Notes on a minibinder for a PTS sugar transporter subunit IIA

The target is a PTS sugar transporter subunit IIA from an unclassified Paenibacillus.

Target sequence: MDSELVFLRQNFTTKEEVISFLGQKIYAEGLIRSTEGFIGLVLEREQAAPTAYGNLVAIPHPIIPQSNQTVWAVCTLQQPIDWGDKPVQFICLLSIERNGKEPPAKMYKHLMELVDNSDIIQQILKCETYEEFSRIIVKYKLY

Starting binder sequence, the first baseline: EEEEEKEERKRILEELIREVVQIAQLIQKNFKLIFEELEKEFPKNKEEKRKLAKIQLEMDFDIDDIIDKILDEIEKEVEKQ

Predicted complex (target, then binder):
């Protein structure tokens, strides 16, 4: 997990703010070629169906893969926000490699564990530093 | 190859990509509606709701993988021309 892609206890109030912020950070890390293009494809996916999966978790992602490597960018919020159908407070913007040789099965498994385990999410939401977040990730083998 | 042929192949590719995106949006929308209905009717407790959400997430990942493969094959076919 890249510390430059983990943003804890933020104050965003809308889905669009979060997606735009994380998309800009992914671009800054050199993982996508166009911030506006990437954000547009994520919003097209959200328009089809909101990516809230319960347990305060959202996993926005582009309707088609766009990045040069698979990575996730994480944002936690101080207060839950509306994601279209459910409240969310942990947002994992998934950036999947375009034409990747293999699906990121390990990442998918970890995200499904987060959706399934409220104790892990509640611990993550209390983290104020990357070091605290990283310890939770290591503790539950979510890497 | 002629520049006109390269531009025509690019235009065809862009059109096909847009069609795939539209189909993907339709699939995602309809499956979300199905899972919303399933969530209302069947889970008896929070654990069963989380299991249903996990299945929904897994299906969304599977759809993404299929879309990526379709786009890859389309790009290969357009490049052969």
């Amino acid at each position: 997990m890249d510390s430059e892609l983990v943003f804890l206890r933020q104050n965003f109030t809308t889905k669009e703010e979060v997606i735009s912020f994380l998309g800009q950070k992914i671009y800054a890390e050199g993982l996508i070629r166009s911030t506006e293009g990437f954000i547009g494809l994520v919003l097209e996916r959200e328009q089809a169906a909101p990516t809230a999966y319960g347990n305060l978790v959202a996993i926005p992602h582009p309707i088609i893969p766009q990045s040069n490597q698979t990575v996730w960018a994480v944002c936690t919020l101080q207060q839950p926000i509306d994601w279209g159908d459910k409240p969310v407070q942990f947002i994992c913007l998934l950036s999947i490699e375009r034409n990747g040789k293999e699906p990121p099965a390990k990442m998918y498994k970890h995200l499904m564990e987060l959706v399934d385990n409220s104790d892990i999410i509640q611990q993550i939401l209390k983290c104020e530093t990357y070091e605290e977040f990283s310890r939770i990730i290591v503790k539950y083998k979510l890497y | 190859e002629e520049e006109e042929e390269k531009e025509e192949r690019k235009r065809i590719l862009e059109e096909l990509i847009r069609e795939v995106v539209q189909i993907a949006q339709l699939i995602q929308k309809n499956f979300k509606l199905i899972f919303e209905e399933l969530e209302k009717e069947f889970p008896k407790n929070k654990e069963e709701k989380r299991k249903l959400a996990k299945i929904q997430l897994e299906m969304d990942f599977d759809i993404d993988d299929i879309i990526d493969k379709i786009l890859d094959e389309i790009e290969k076919e357009v490049e052969k021309q």

The structures are models and every effect on binding is read from a computed interface score; nothing here is measured in an experiment.

The first mutant carries one swap, glutamine 25 to arginine, in the binder's first helix. Gln25 hydrogen-bonds to the backbone of the target's Glu44 and packs against Ala48 and Ile63. The swap is predicted to be deleterious, so the baseline stays. Arg25 forms a salt bridge with Glu44 and still rests on Ile63, but it loses Ala48, and the binder's Arg18 loses its own salt bridge with Glu44. The new charge pair may simply replace an old one.

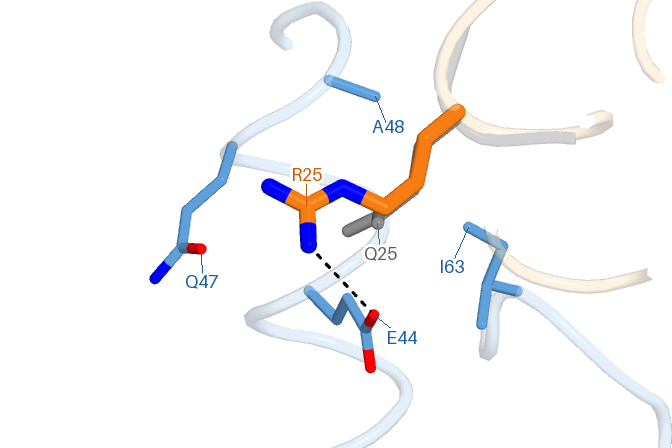
Glutamine 25 to arginine near the target's Glu44, Ala48 and Ile63, with the old side chain gray, the new one orange and the target blue. Here and below, any dashes link polar atoms that lie close in one sampled model; the text follows the consensus of the predictions, so the two can differ.

Next comes aspartate 60 to asparagine, in the binder's second helix. Asp60 makes a salt bridge with the target's Arg45 and both hydrogen-bonds to and packs on Tyr53. The swap is expected to reduce affinity, and the baseline is unchanged. Asn60 keeps hydrogen bonds to Arg45 and Tyr53, so the shape is largely preserved. What goes is the negative charge, which probably matters beside a positive arginine.

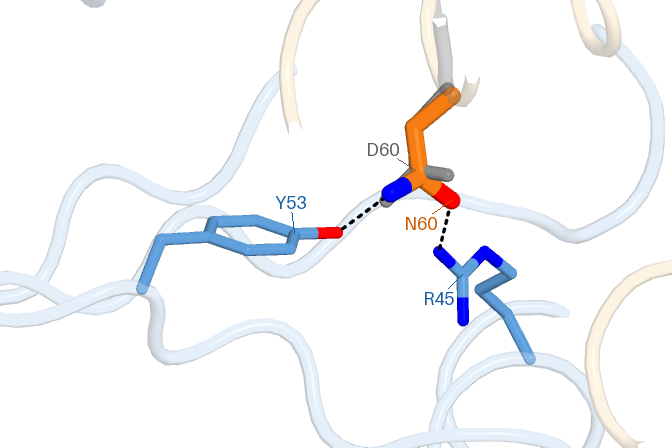
Aspartate 60 to asparagine, beside the target's Arg45 and Tyr53.

The following mutant changes glutamate 75 to proline, late in the second helix. Glu75 pairs with the target's Arg98 through a salt bridge and hydrogen-bonds to Asn99. This swap, too, is predicted to be deleterious and is set aside. Pro75 has no lasting contact with the target, and the binder's Leu71 also loses its packing on Arg98. Proline has neither the charge nor the polar group to replace what glutamate offers.

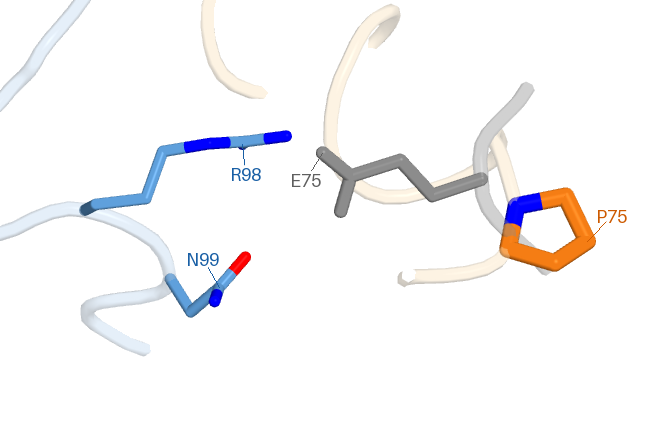
Glutamate 75 to proline, near the target's Arg98 and Asn99.

Three swaps in the first helix now go in together: isoleucine 17 to arginine, arginine 18 to methionine and glutamate 36 to glutamine. Ile17 only grazes the target's Ile64, Arg18 forms a salt bridge with Glu44, and Glu36 lies near Asp85, a like charge. The mutant is predicted to be strongly deleterious, and the baseline holds. Gln36 gains a hydrogen bond to Asp85, but Met18 touches nothing steadily and Arg17 does no more than Ile17 did. The lost charge pair at 18 may contribute, though the three effects can't be separated.

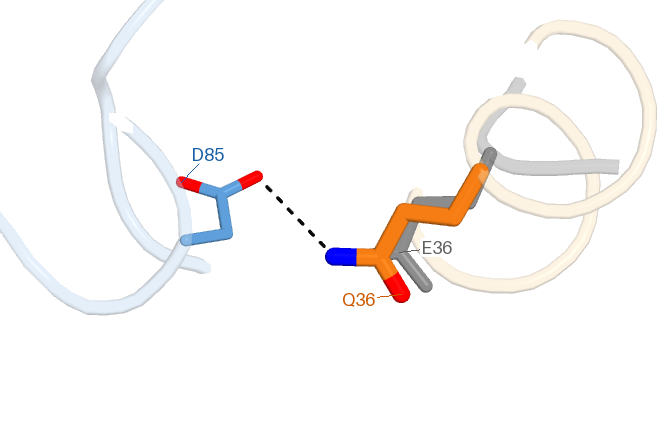
Glutamate 36 to glutamine, beside the target's Asp85.

In the first helix, glutamine 28 becomes phenylalanine. Gln28 hydrogen-bonds to the target's Arg45 and packs against it. The swap is predicted to be beneficial, and Phe28 joins the baseline. The aromatic ring packs on both Arg45 and Ile63. Its larger, greasier surface likely suits this patch better than a polar side chain, even at the cost of a hydrogen bond.

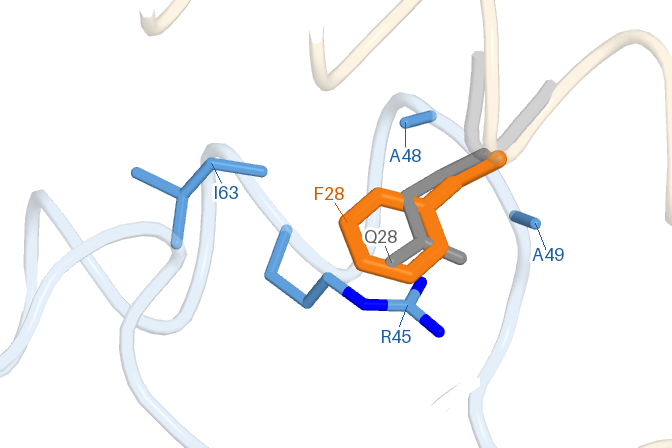
Glutamine 28 to phenylalanine, near the target's Arg45 and Ile63.

The next mutant combines valine 21 to threonine, lysine 32 to tyrosine and glutamine 56 to leucine. Val21 packs on the target's Ile63 and Ile64. Lys32 lies against Ala49 and forms a salt bridge with Asp85, with the like-charged Lys86 nearby, while Gln56 packs on Tyr53. Together the swaps are expected to reduce affinity sharply, so they are dropped. The model gives no dependable placement for this mutant, leaving no new contacts to interpret and no way to assign blame.

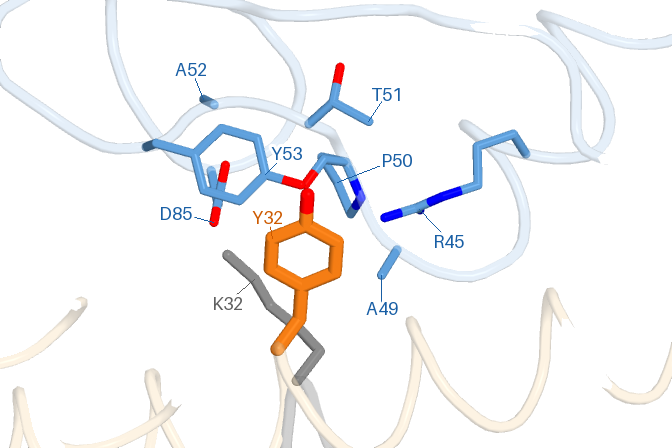
Lysine 32 to tyrosine, laid onto the earlier design's pose, near the target's Ala49, Tyr53 and Asp85.

Another triple mutant has lysine 29 to tyrosine, lysine 54 to glutamate and leucine 57 to alanine. Lys29 makes only light contact with the target's Ala48 and Ala49. Lys54 packs on Met112 and Asp116 and forms a salt bridge with Asp116, while Leu57 fills a pocket lined by Tyr53, Ile59, Met112 and Val115. A large loss of affinity is predicted, and the baseline remains. Here again the binding arrangement is unreliable. Placing a negative charge near Asp116 and shrinking a buried leucine are both plausible causes, but they are not tested apart.

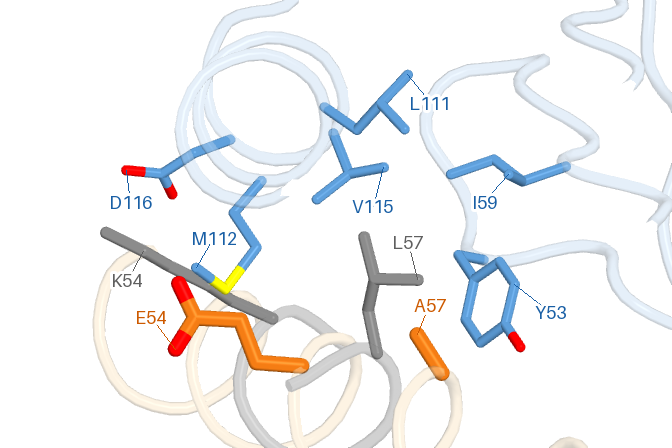
Leucine 57 to alanine and lysine 54 to glutamate, laid onto the earlier pose, near the target's Tyr53, Ile59, Met112 and Asp116.

Phenylalanine 28 to tryptophan, alanine 53 to glutamate and leucine 71 to asparagine are then tried as a set. Phe28 packs on the target's Arg45 and Ile63, Ala53 just reaches Tyr53, and Leu71 packs on Ile64. The set is predicted to be highly deleterious and is not kept. With no trustworthy pose, the contacts cannot say which swap is responsible. Asparagine's polarity is a poor match for Ile64, which may be part of it.

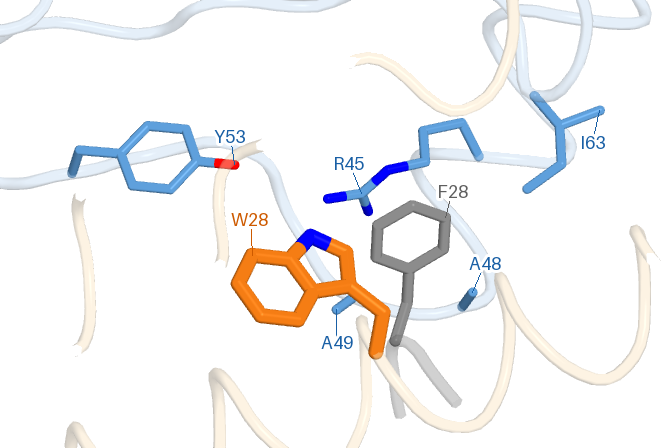
Phenylalanine 28 to tryptophan, laid onto the earlier pose, near the target's Arg45, Ala48 and Ile63.

Position 75 returns with glutamate 75 to tryptophan. In the current baseline, Glu75 holds a salt bridge with the target's Arg98. The swap is expected to reduce affinity, and glutamate stays. Trp75 packs on Ile64, Pro65 and Arg98, so it gains contact area while giving up the charge pair. That extra packing apparently does not make up for the lost charge.

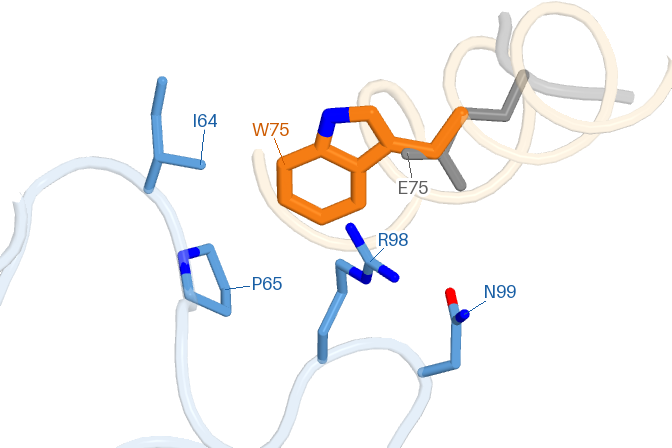
Glutamate 75 to tryptophan, near the target's Ile64, Pro65 and Arg98.

Another group joins lysine 32 to aspartate in the first helix with aspartate 64 to leucine and isoleucine 67 to leucine in the second. Lys32 packs on the target's Ala49 and pairs with Asp85, Asp64 hydrogen-bonds to His61, and Ile67 lightly touches Ile63 and Ile64. The combination is predicted to be beneficial, and all three swaps enter the baseline. Leu64 packs on His61 and Ile96, Asp32 keeps only Ala49, and Leu67 still makes slight contacts. The added nonpolar packing at 64 may help, but the group does not isolate it.

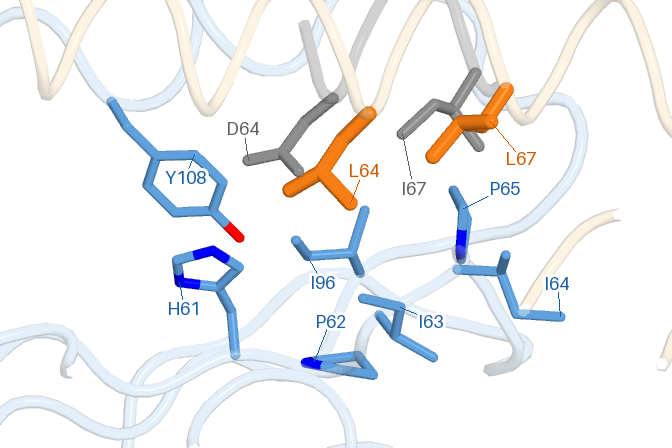
Aspartate 64 to leucine and isoleucine 67 to leucine, near the target's His61, Ile63, Ile64 and Ile96.

The next mutant takes glutamate 58 to asparagine, aspartate 60 to lysine and aspartate 72 to asparagine, all in the second helix. Glu58 packs on the target's Met112, Asp60 pairs with Arg45 and hydrogen-bonds to Tyr53, and Asp72 sits just within reach of Arg98 and Asn99. The prediction is strongly deleterious, so the baseline is kept. Asn72 gains hydrogen bonds to Arg98 and Asn99, but Lys60 now faces Arg45 with a like charge. That repulsion is a likely contributor among the three.

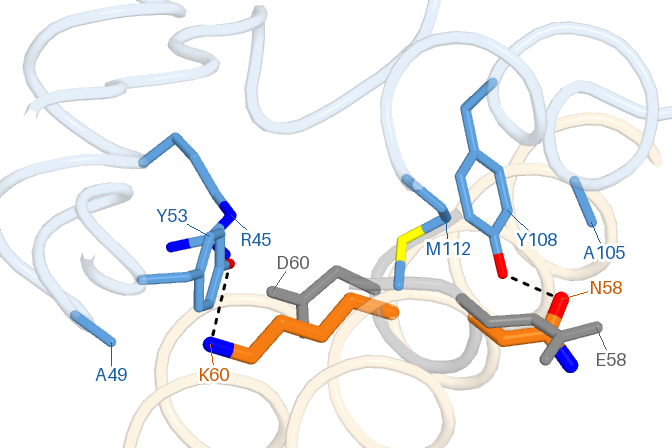
Aspartate 60 to lysine and glutamate 58 to asparagine, near the target's Arg45, Tyr53, Ala105 and Met112.

Leucine 64 to proline is tested alone. Leu64 packs on the target's His61 and Ile96. Affinity is expected to fall steeply, and leucine stays. Pro64 only skims Pro65, Ile96 and Pro104. Proline also tends to disturb a helix, which could add to the lost packing.

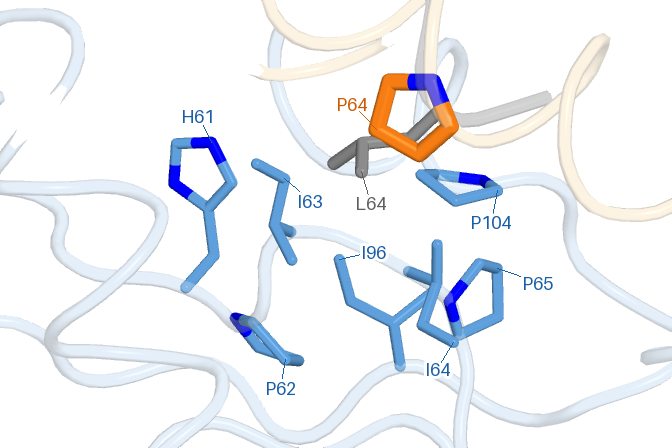
Leucine 64 to proline, near the target's His61, Pro65, Ile96 and Pro104.

Glutamine 25 to asparagine, lysine 54 to tyrosine and aspartate 68 to tyrosine follow as one mutant. Gln25 and Lys54 hold the contacts already described, and Asp68 packs on the target's Pro65 and Arg98, forms a salt bridge with Arg98 and hydrogen-bonds to the backbone of Asn99. The mutant is predicted to be severely deleterious and is discarded. Asn25 keeps only Ile63, Tyr54 keeps only Met112, and Tyr68 shifts to Ile64, Pro65 and the backbone of Ile63. Two salt bridges disappear, a reasonable but unseparated explanation.

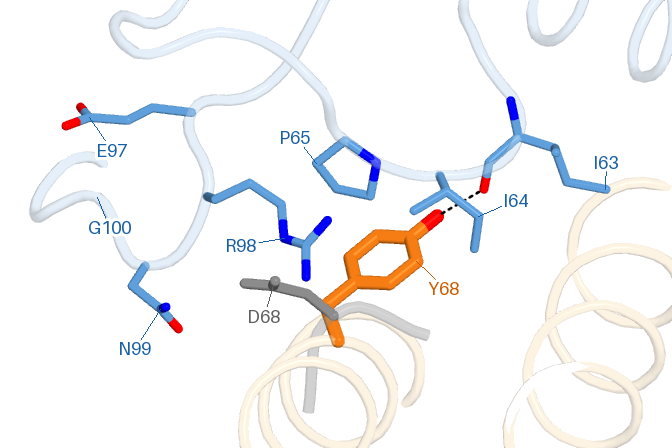
Aspartate 68 to tyrosine, near the target's Ile63, Ile64, Pro65, Arg98 and Asn99.

A first-helix mutant combines valine 21 to histidine, phenylalanine 28 to valine and lysine 29 to methionine. Val21 packs on the target's Ile63 and Ile64, Phe28 on Arg45 and Ile63, and Lys29 on Ala48. A large drop in affinity is predicted, and the baseline stands. His21 hydrogen-bonds to Glu44 but keeps only Ile64, Val28 touches Arg45 and Ala48, and Met29 still meets Ala48. Contact with Ile63 is lost at both 21 and 28, perhaps because the new side chains are more polar or smaller.

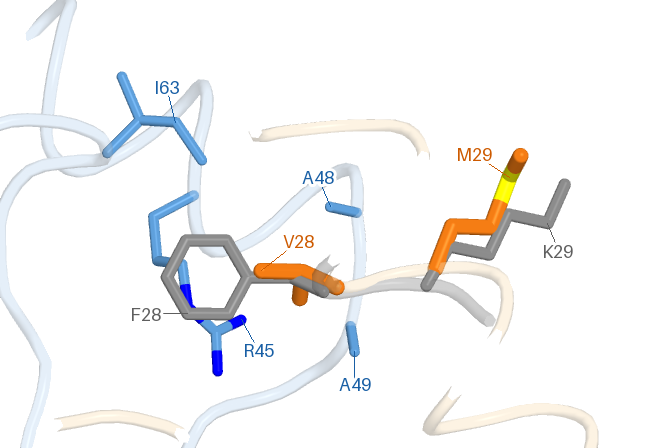
Phenylalanine 28 to valine and lysine 29 to methionine, near the target's Arg45, Ala48 and Ile63.

Phenylalanine 61 to methionine is a single swap in the second helix. Phe61 packs on the target's Leu94, Tyr108 and Leu111. The swap is predicted to be neutral, and the baseline keeps phenylalanine. Met61 holds Leu94 and Tyr108 and trades Leu111 for His61. Both side chains are large and nonpolar, which may be what this spot needs.

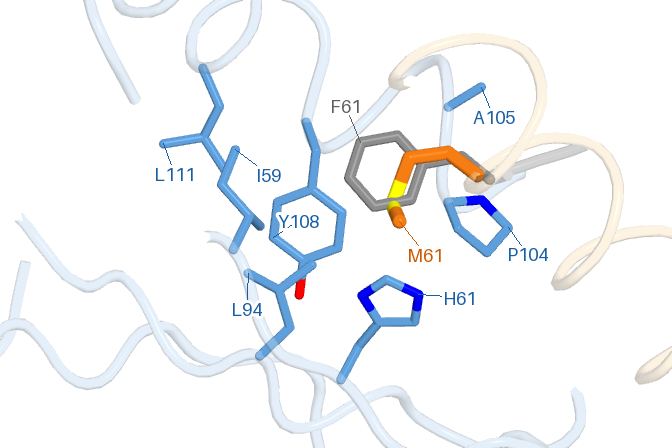
Phenylalanine 61 to methionine, near the target's His61, Leu94, Tyr108 and Leu111.

Leucine 57 to phenylalanine, phenylalanine 61 to tyrosine and aspartate 62 to tyrosine come together next. Leu57 packs on the target's Tyr53, Ile59 and Met112, Phe61 sits as before, and Asp62 has no steady contact. The result is predicted to be strongly deleterious, and nothing is carried forward. Phe57 gains Tyr108 and Leu111, Tyr61 moves to Pro104, Ala105 and Tyr108, and Lys54 loses its salt bridge with Asp116. Crowding by the bulkier residue at 57 is possible, but not isolated.

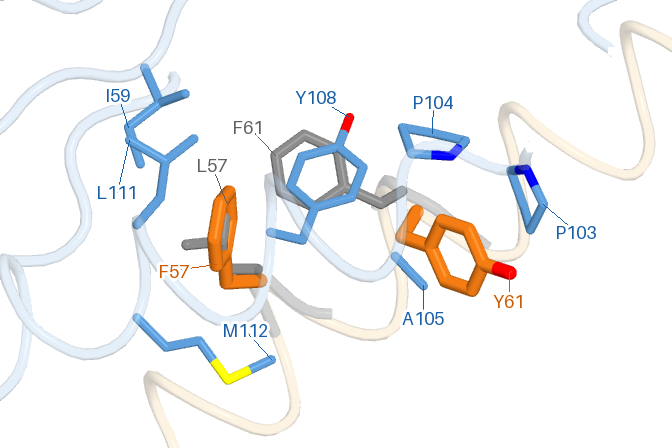
Leucine 57 to phenylalanine and phenylalanine 61 to tyrosine, near the target's Ile59, Pro104, Tyr108, Leu111 and Met112.

The last mutant pairs isoleucine 17 to leucine with phenylalanine 61 to isoleucine and aspartate 68 to glutamate. Ile17 barely reaches the target's Ile64, while Phe61 and Asp68 hold their familiar contacts. It is expected to reduce affinity, so the baseline is final. Leu17 has no steady contact, and Ile61 packs on Pro104, Ala105 and Tyr108. Glu68 keeps Pro65 and the hydrogen bond to the Asn99 backbone but loses the salt bridge with Arg98. That loss may matter, though the swaps are not separated.

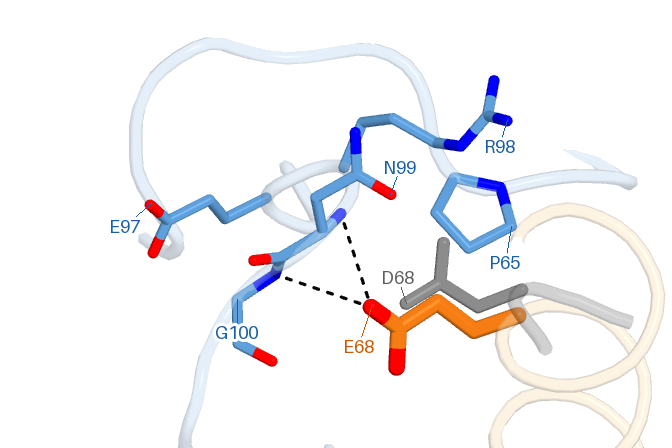
Aspartate 68 to glutamate, near the target's Pro65, Arg98 and Asn99.

The overall best is therefore the baseline with Phe28, Asp32, Leu64 and Leu67, predicted to bind far better than the starting design.

Final binder sequence: EEEEEKEERKRILEELIREVVQIAQLIFKNFDLIFEELEKEFPKNKEEKRKLAKIQLEMDFDILDILDKILDEIEKEVEKQ

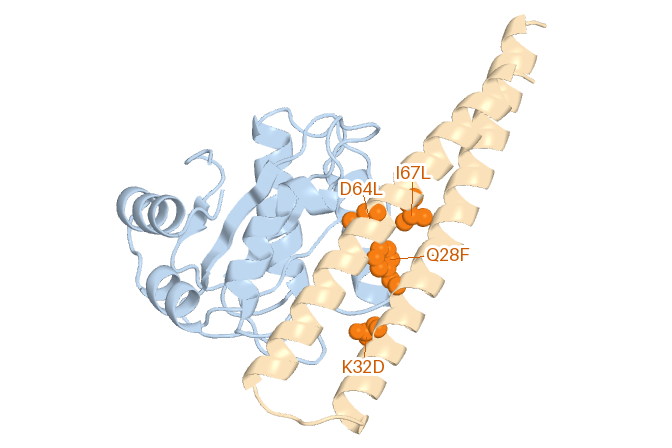
The whole final complex, with the target pale blue, the binder pale orange and the side chains that differ from the start shown as orange spheres.

Taken together, the predictions favor a binder that lays nonpolar side chains on the target's greasy patches and sets charges opposite its charged residues. On the first helix, position 28 favors phenylalanine over glutamine against Arg45 and Ile63; tryptophan and valine appear there only in losing groups. Val21 also serves Ile63 and Ile64, and Gln25 is preferred to arginine. On the second helix, Leu57 and Leu64 supply packing, and proline at 64 is best avoided. Position 61 accepts phenylalanine or methionine about equally.

The clearest charge lessons concern Asp60, which faces Arg45, and Glu75, which faces Arg98: single swaps that remove either charge are predicted to hurt. Asp68 opposite Arg98 and Lys54 opposite Asp116 look worth keeping too, though the evidence there comes from grouped swaps. Position 32 is less certain, since aspartate arrived in a winning group despite losing lysine's salt bridge. More contact is not enough by itself: tryptophan at 75 gains packing and is still predicted to be worse.